The target is a rhodanese domain-containing protein from Gammaproteobacteria, and the binder is a nanobody, numbered sequentially along its chain.

Target sequence: MSLRTLPEIVAETKAGLHCLTPEAAREMLADEPNALVIDVREPGEVGEKRATGTINLPRGILEMKIPEYTTDPDTPIFLHCATGGRAALAAEALERMGFTRVSVIDCSCDEVMQALGAA

Starting nanobody: QVQLVESGGGLVQTGGSLRLSCAASGRISDNLTIGWFRQAPGKEREFVSSINWGLGITFYANSVKGRFTISRDNAKNTVYLQMNSLKAEDTAVYYCAARELGLVGLTNPEDVDYWGQGTQVTVSS

This is the structural model for those sequences.
């Protein structure tokens, strides 16, 4: 048997998560002034294809850095990346930390930029 | 690190319009949220409106919804509050406020990182 593939793990992980279209995320954000919108891509990717107005916290340092932004477990957190995979793994990690309102924006970065009105 | 300078206050008649400006300078991040609070004599500062700098997502207090519009001009690092259909109850000192820690909105004065000096708006009959 080979190692489990990333698509297999991501699909399993997403099944336990609150996954949203970008349009649904924008509707929720309109009522959530205390929300965070986090891009978990690496900084080099963000410089090329930025969803303006998101916080860039790369997946590899997310758990270490998130307390600088919030310690309230009920903070609504919206995660995105390039295609949704890293965001799903990041969401699982934040739920393990005790965050209760974590959502994955399950789309491409271009779709996030279009739906959230990023300049 | 962020400085906020308000302008545009003044005296206006009931039903009139006024546009406030808040010029931001210093280190401005994509995650900065800028907004307006107001304080009438003898009252606490209350939320009016906020806008997330990068996302453009806006929030309004119920008392101003439909009458006030917040907007931004990224080229000038300036946020505007267009106030229409002004009422006597809108009389207050209006403060520009900012928070840089990444929340999409700014509605609680205790969460404000930077305050402006305030600009007086007086609405008379």
């Amino acid at each position: 048997m080979s190692l489990r593939t990333l698509p297999e793990i991501v699909a399993e992980t997403k099944a336990g998560l609150h996954c949203l279209t970008p349009e649904a995320a924008r509707e929720m954000l309109a009522d959530e002034p205390n929300a965070l919108v986090i891009d978990v891509r690496e900084p080099g990717e963000v410089g090329e294809k930025r969803a303006t107005g998101t916080i860039n916290l790369p997946r590899g340092i997310l758990e270490m850095k998130i307390p600088e932004y919030t310690t309230d477990p009920d903070t609504p957190i919206f995660l995105h990346c390039a295609t949704g995979g890293r965001a799903a793994l990041a969401a699982e990690a934040l739920e393990r930390m005790g965050f209760t309102r974590v959502s994955v924006i399950d789309c491409s970065c271009d779709e996030v930029m279009q739906a959230l009105g990023a300049a | 690190q962020v400085q906020l300078v308000e302008s545009g206050g003044g005296l206006v008649q009931t039903g009139g319009s006024l546009r406030l400006s808040c010029a931001a300078s210093g280190r401005i991040s994509d995650n900065l949220t800028i907004g307006w609070f107001r304080q009438a004599p003898g009252k606490e500062r209350e939320f009016v409106s906020s806008i997330n700098w990068g996302l453009g997502i806006t929030f309004y207090a119920n008392s101003v919804k439909g009458r006030f519009t917040i907007s931004r001009d990224n080229a000038k690092n300036t946020v505007y509050l267009q106030m229409n259909s002004l009422k006597a109850e809108d009389t207050a000192v209006y403060y520009c406020a900012a928070r840089e820690l990444g929340l999409v909105g700014l509605t609680n004065p205790e969460d404000v990182d930077y305050w402006g000096q305030g600009t007086q708006v007086t609405v008379s009959s």

The site spans a target helix carrying L29, the loop and strand that follow it, and a second stretch from R50 to I55. Initially, binder D30 in CDR1 forms a salt bridge with target R50, CDR2 rests on the helix and near G53, and CDR3 runs along target P33 to L36. Nothing here is measured: all structures and effects come from computational prediction.

Relative to the starting sequence, I57->N makes the predicted interaction weaker. I57 in CDR2 lies against target L29, whereas the asparagine version cannot be placed reliably on the target. A polar amide is probably a poor partner for that leucine. The change is dropped.

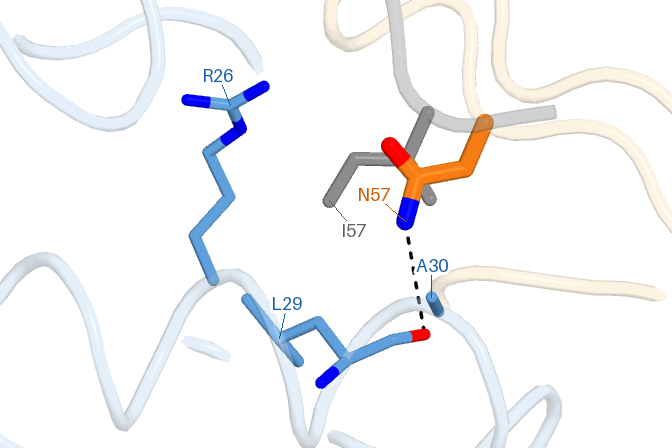
I57->N beside target R26, L29 and A30, with the old side chain gray, the new one orange and target residues blue. Here and below, any dashes link polar atoms that lie close in one sampled model; the discussion ignores those that don't recur across predictions.

In the model, L103->M appears to boost binding. This CDR3 position touches target N34 and L36 with either side chain, and binder R99 gains a hydrogen bond to N34. Flexible, unbranched methionine may settle more easily into the same space. This design becomes the parent sequence.

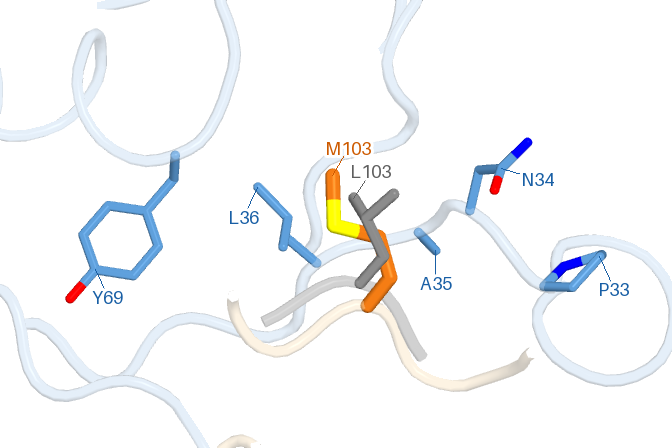
L103->M with target P33 to L36 and Y69.

The predicted consequence of L55->W + P109->A is weakened binding. In the parent sequence, L55 in CDR2 contacts target V37 and G53 and forms a backbone hydrogen bond with A118. Tryptophan adds T54 and L116 but loses that bond, while binder position 109 has no lasting contact either way. The lost bond may matter, but the two changes are not separated here. Neither is kept.

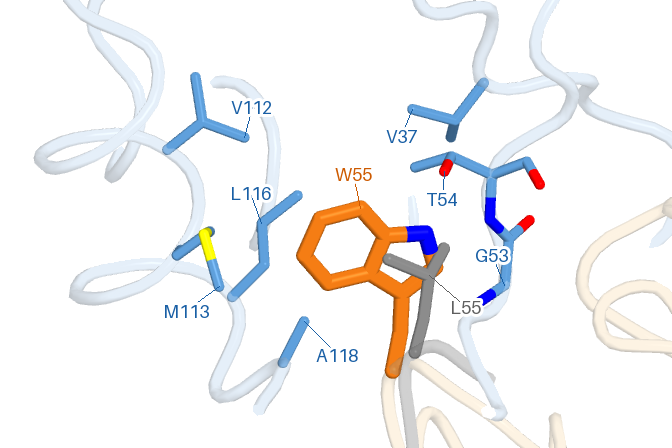
L55->W among target V37, G53, T54, L116 and A118.

L55->W + R99->I makes the modelled interaction much weaker than that of the parent sequence, leaving no dependable binding geometry. An isoleucine side chain cannot supply the hydrogen bond from R99 in CDR3 to target N34. That loss could compound the cost of fitting a larger ring at binder position 55. The pair is discarded.

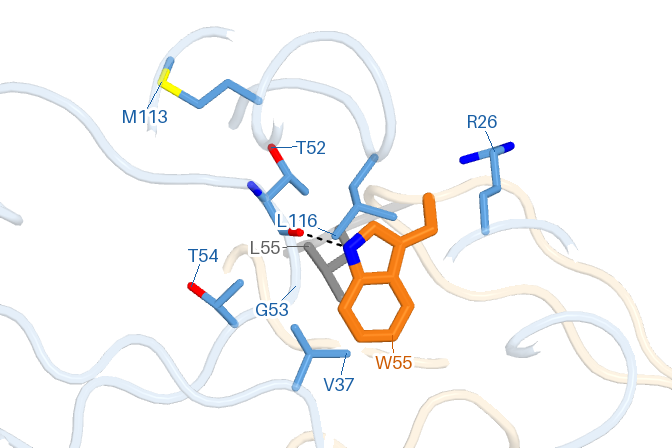
L55->W near target R26, V37, G53 and L116.

N31->T + T33->V appears to improve predicted binding. N31 in CDR1 only grazes target G53, T54, I55 and Y69, whereas threonine sits against G53. Binder position 33 makes no sustained contact before or after. Neighboring D30 gains contact with target T52 and G53, including a hydrogen bond to the G53 backbone, suggesting that the pair seats CDR1 better. Both changes carry forward.

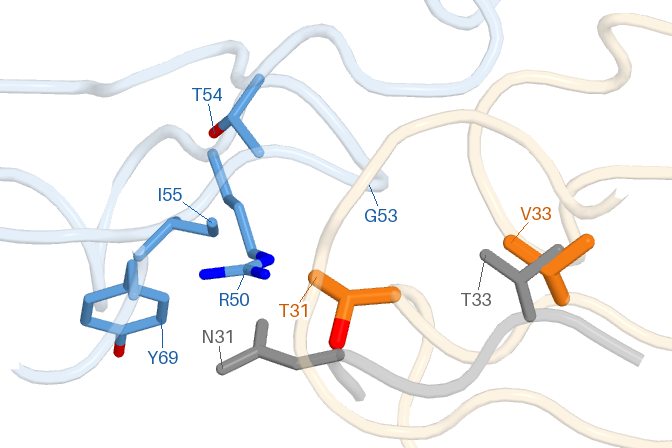
N31->T + T33->V with target R50, G53, T54, I55 and Y69.

The computed result of L55->R is weakened binding. Leucine in this parent sequence contacts target G53 and L116. Arginine keeps L116 and trades G53 for T52, hydrogen bonding to its backbone. Despite small gains at binder F59 and V104, both I57 and V104 lose target L29, and D30 no longer rests against G53. The new polar contacts seem not to repay the lost hydrophobic ones, and leucine stays.

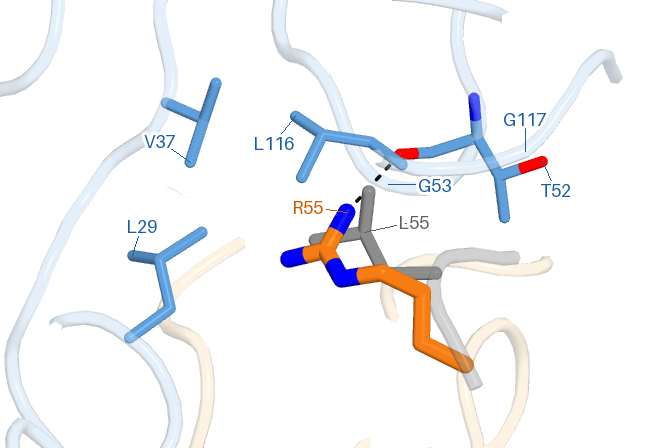
L55->R with target L29, V37, T52, G53 and L116.

Compared with the parent sequence, P109->A makes the predicted interaction neither appreciably stronger nor weaker. Neither residue at this CDR3 position engages the target consistently. This hints that tryptophan drove the loss in the earlier L55->W + P109->A design, although the parent sequence differed. Proline is retained.

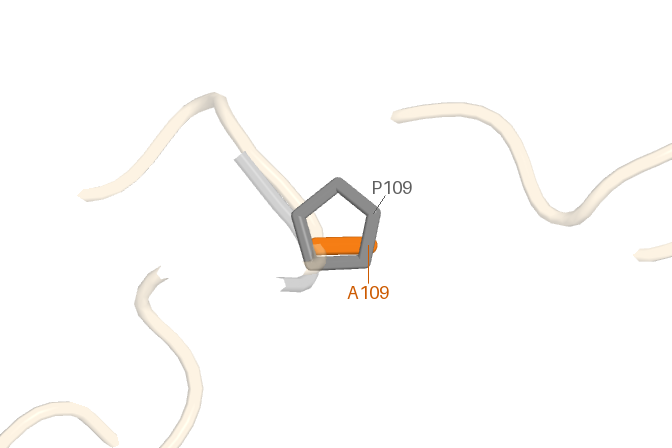
P109->A, with no target residue close enough to draw.

D30->L + V104->S appears to compromise binding severely, and the model finds no convincing complex. Leucine cannot reproduce the salt bridge from binder D30 to target R50. V104 in CDR3 nestles against target L29, P33 and A35, with a backbone hydrogen bond to A35, and small, polar serine would cover that nonpolar patch poorly. Either loss could be responsible, and neither change is adopted.

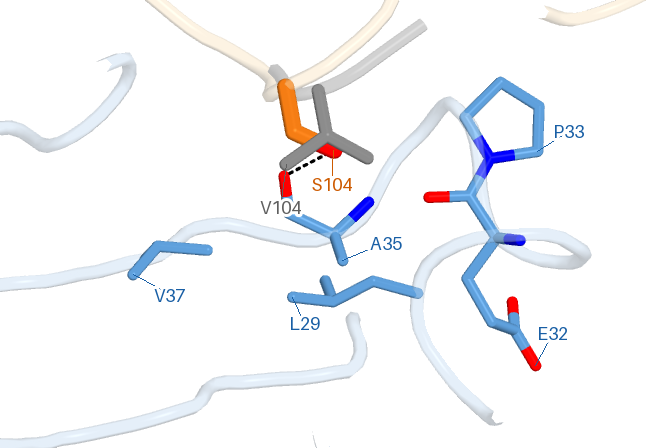
V104->S facing target L29, P33 and A35.

The expected consequence of V104->L + G105->R is greatly weakened binding, with no reliable placement on the target. In the parent sequence, these CDR3 residues hydrogen bond backbone to backbone with target A35 and P33, respectively. Such pairing requires a close approach, which a longer leucine, or an arginine in place of flexible glycine, may obstruct. Both are rejected.

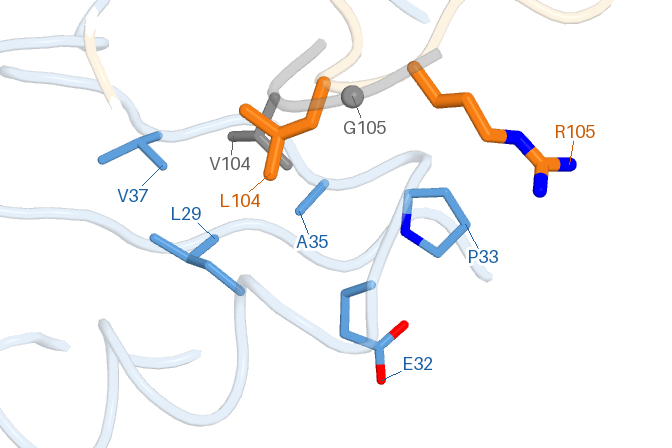
V104->L + G105->R alongside target L29, P33, A35 and V37.

Relative to the parent sequence, L55->W + E100->T makes the predicted interaction stronger. Where leucine touches target G53 and L116, tryptophan also reaches L29, V37 and T52. Hydrogen bonds link it to the backbone at T52 and L116, and its own backbone bonds to R26. Binder I57 gains target R26 and F59 gains target D31, though D30 rests less closely on G53. Position 100 in CDR3 has no steady contact with either side chain.

Tryptophan appeared in losing designs earlier, so its value seems to depend on context. The altered CDR1, the removal of the E100 charge, or both may let it sit differently. The pair enters the parent sequence together.

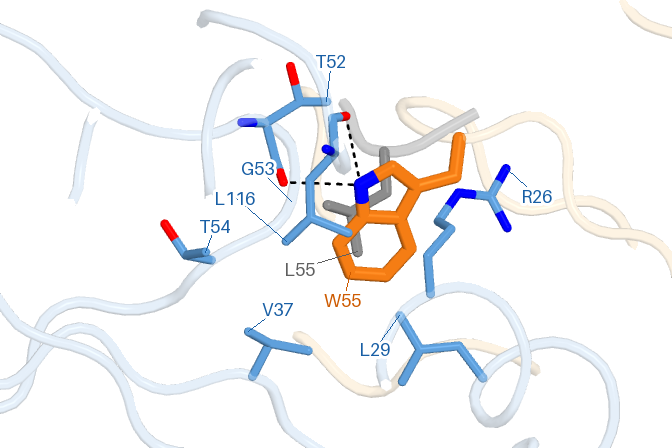
L55->W amid target R26, L29, V37, T52, G53 and L116.

Computationally, D30->K + V104->N appears to damage binding badly, and no credible complex emerges. Lysine puts a positive charge where aspartate paired with target R50. Asparagine brings a polar amide to the patch of target L29, P33 and A35 that valine covered. Both are plausible causes, and the parent sequence stands.

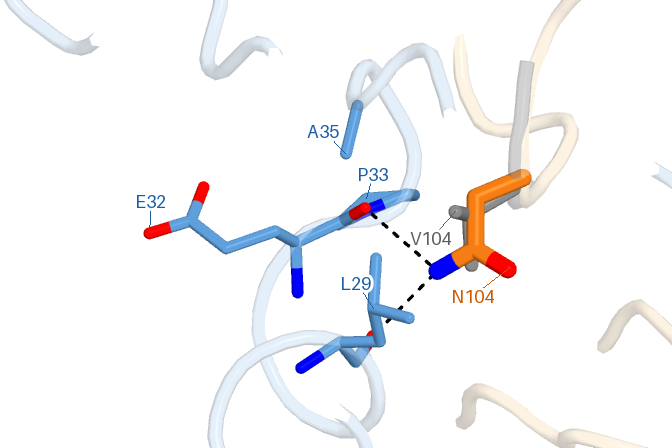
V104->N next to target L29, E32, P33 and A35.

The predicted consequence of T107->I is preserved binding. Both side chains at this CDR3 position lean on target P33, and binder I57 picks up target A30 without a clear benefit. The contact seems to need neither the hydroxyl nor extra hydrophobic bulk. Threonine remains.

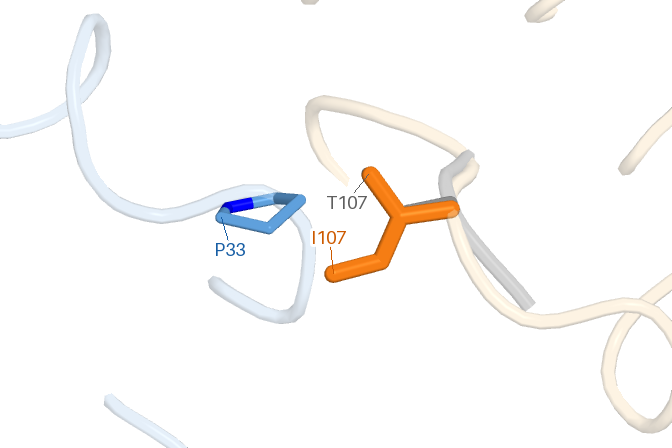
T107->I against target P33.

M103->I + V104->L makes the computed interaction far weaker than that of the parent sequence, with no trustworthy bound arrangement. M103 had been touching target N34, L36 and Y69, while the V104 backbone paired with P33 and A35. Both replacements are hydrophobic, so shape is the likely problem: branching at 103, extra length at 104, or both. Neither is retained.

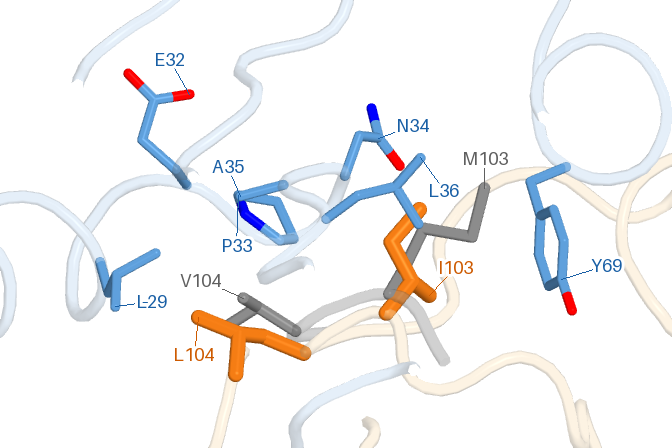
M103->I + V104->L along target L29, P33 to L36 and Y69.

In the prediction, D30->Y appears to compromise binding heavily. Tyrosine touches target R50, A51, T52 and A119, but the salt bridge and the hydrogen bond to the G53 backbone disappear. Binder W55 loses target L29 and its bond to L116, and I57 loses R26. New contacts at binder W55, L101 and M103 do not compensate. This lone change shows that position 30 matters, probably through its charge and compact fit. Aspartate is kept.

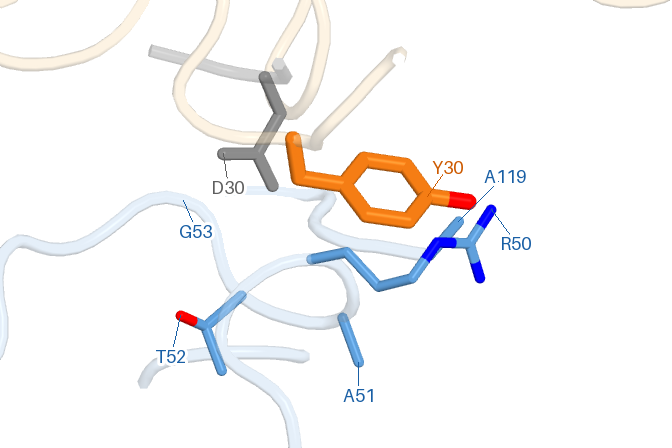
D30->Y with target R50, A51, T52, G53 and A119.

The modelled consequence of D30->G + L101->M is sharply weakened binding. Glycine offers only a backbone hydrogen bond to target R50, although binder N77 also bonds to that arginine. In CDR3, methionine keeps the contact of L101 with target Y69 and adds target I55. Meanwhile, binder W55 loses its hydrogen bonds to the T52 and L116 backbone. Removing the salt bridge is the likelier cause, given the tyrosine result, and the design is set aside.

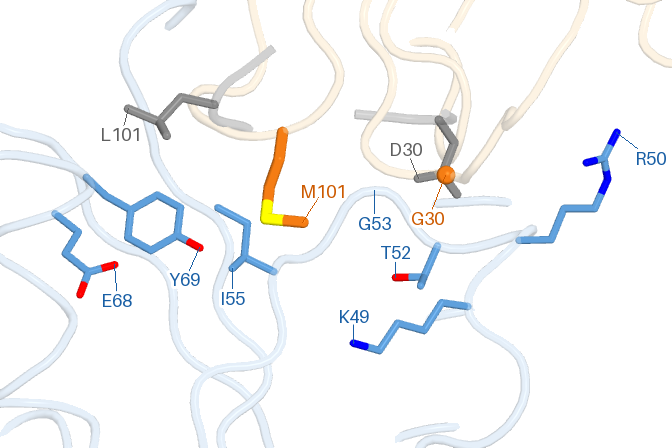
D30->G + L101->M with target R50, G53, I55 and Y69.

The best design overall carries N31->T + T33->V + L55->W + E100->T + L103->M. It is predicted to bind far better than the starting nanobody, with a confidently modelled interface.

Final sequence: QVQLVESGGGLVQTGGSLRLSCAASGRISDTLVIGWFRQAPGKEREFVSSINWGWGITFYANSVKGRFTISRDNAKNTVYLQMNSLKAEDTAVYYCAARTLGMVGLTNPEDVDYWGQGTQVTVSS

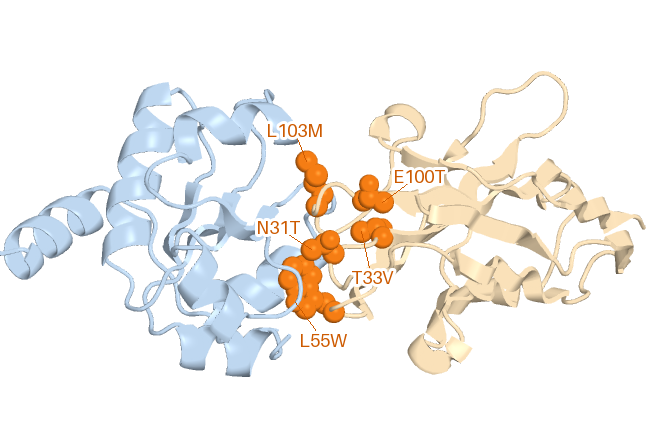
The final complex, with the target pale blue, the binder pale orange and the changed side chains as orange spheres.

For this target, the predictions favor a compact acid at binder position 30, pairing with target R50 and bonding to the G53 backbone. They favor hydrophobic cover for target L29 from binder I57 and V104, with F59 lying over target A30 to P33. Tryptophan at binder position 55 spans target L29, V37, T52 and L116, but is favored only in the design that also has T31, V33 and T100. In CDR3, the preferred arrangement is flexible methionine at 103, R99 bonding to target N34, and valine and glycine at 104 and 105 pairing with the target backbone. Positions 107 and 109 tolerate the replacements tried.

The predictions argue against removing the D30 charge, placing asparagine at 57 or arginine at 55, and probably against making 104 larger or polar, though it was never changed alone. Extra contacts tend not to pay when they cost the salt bridge or the cover over target L29.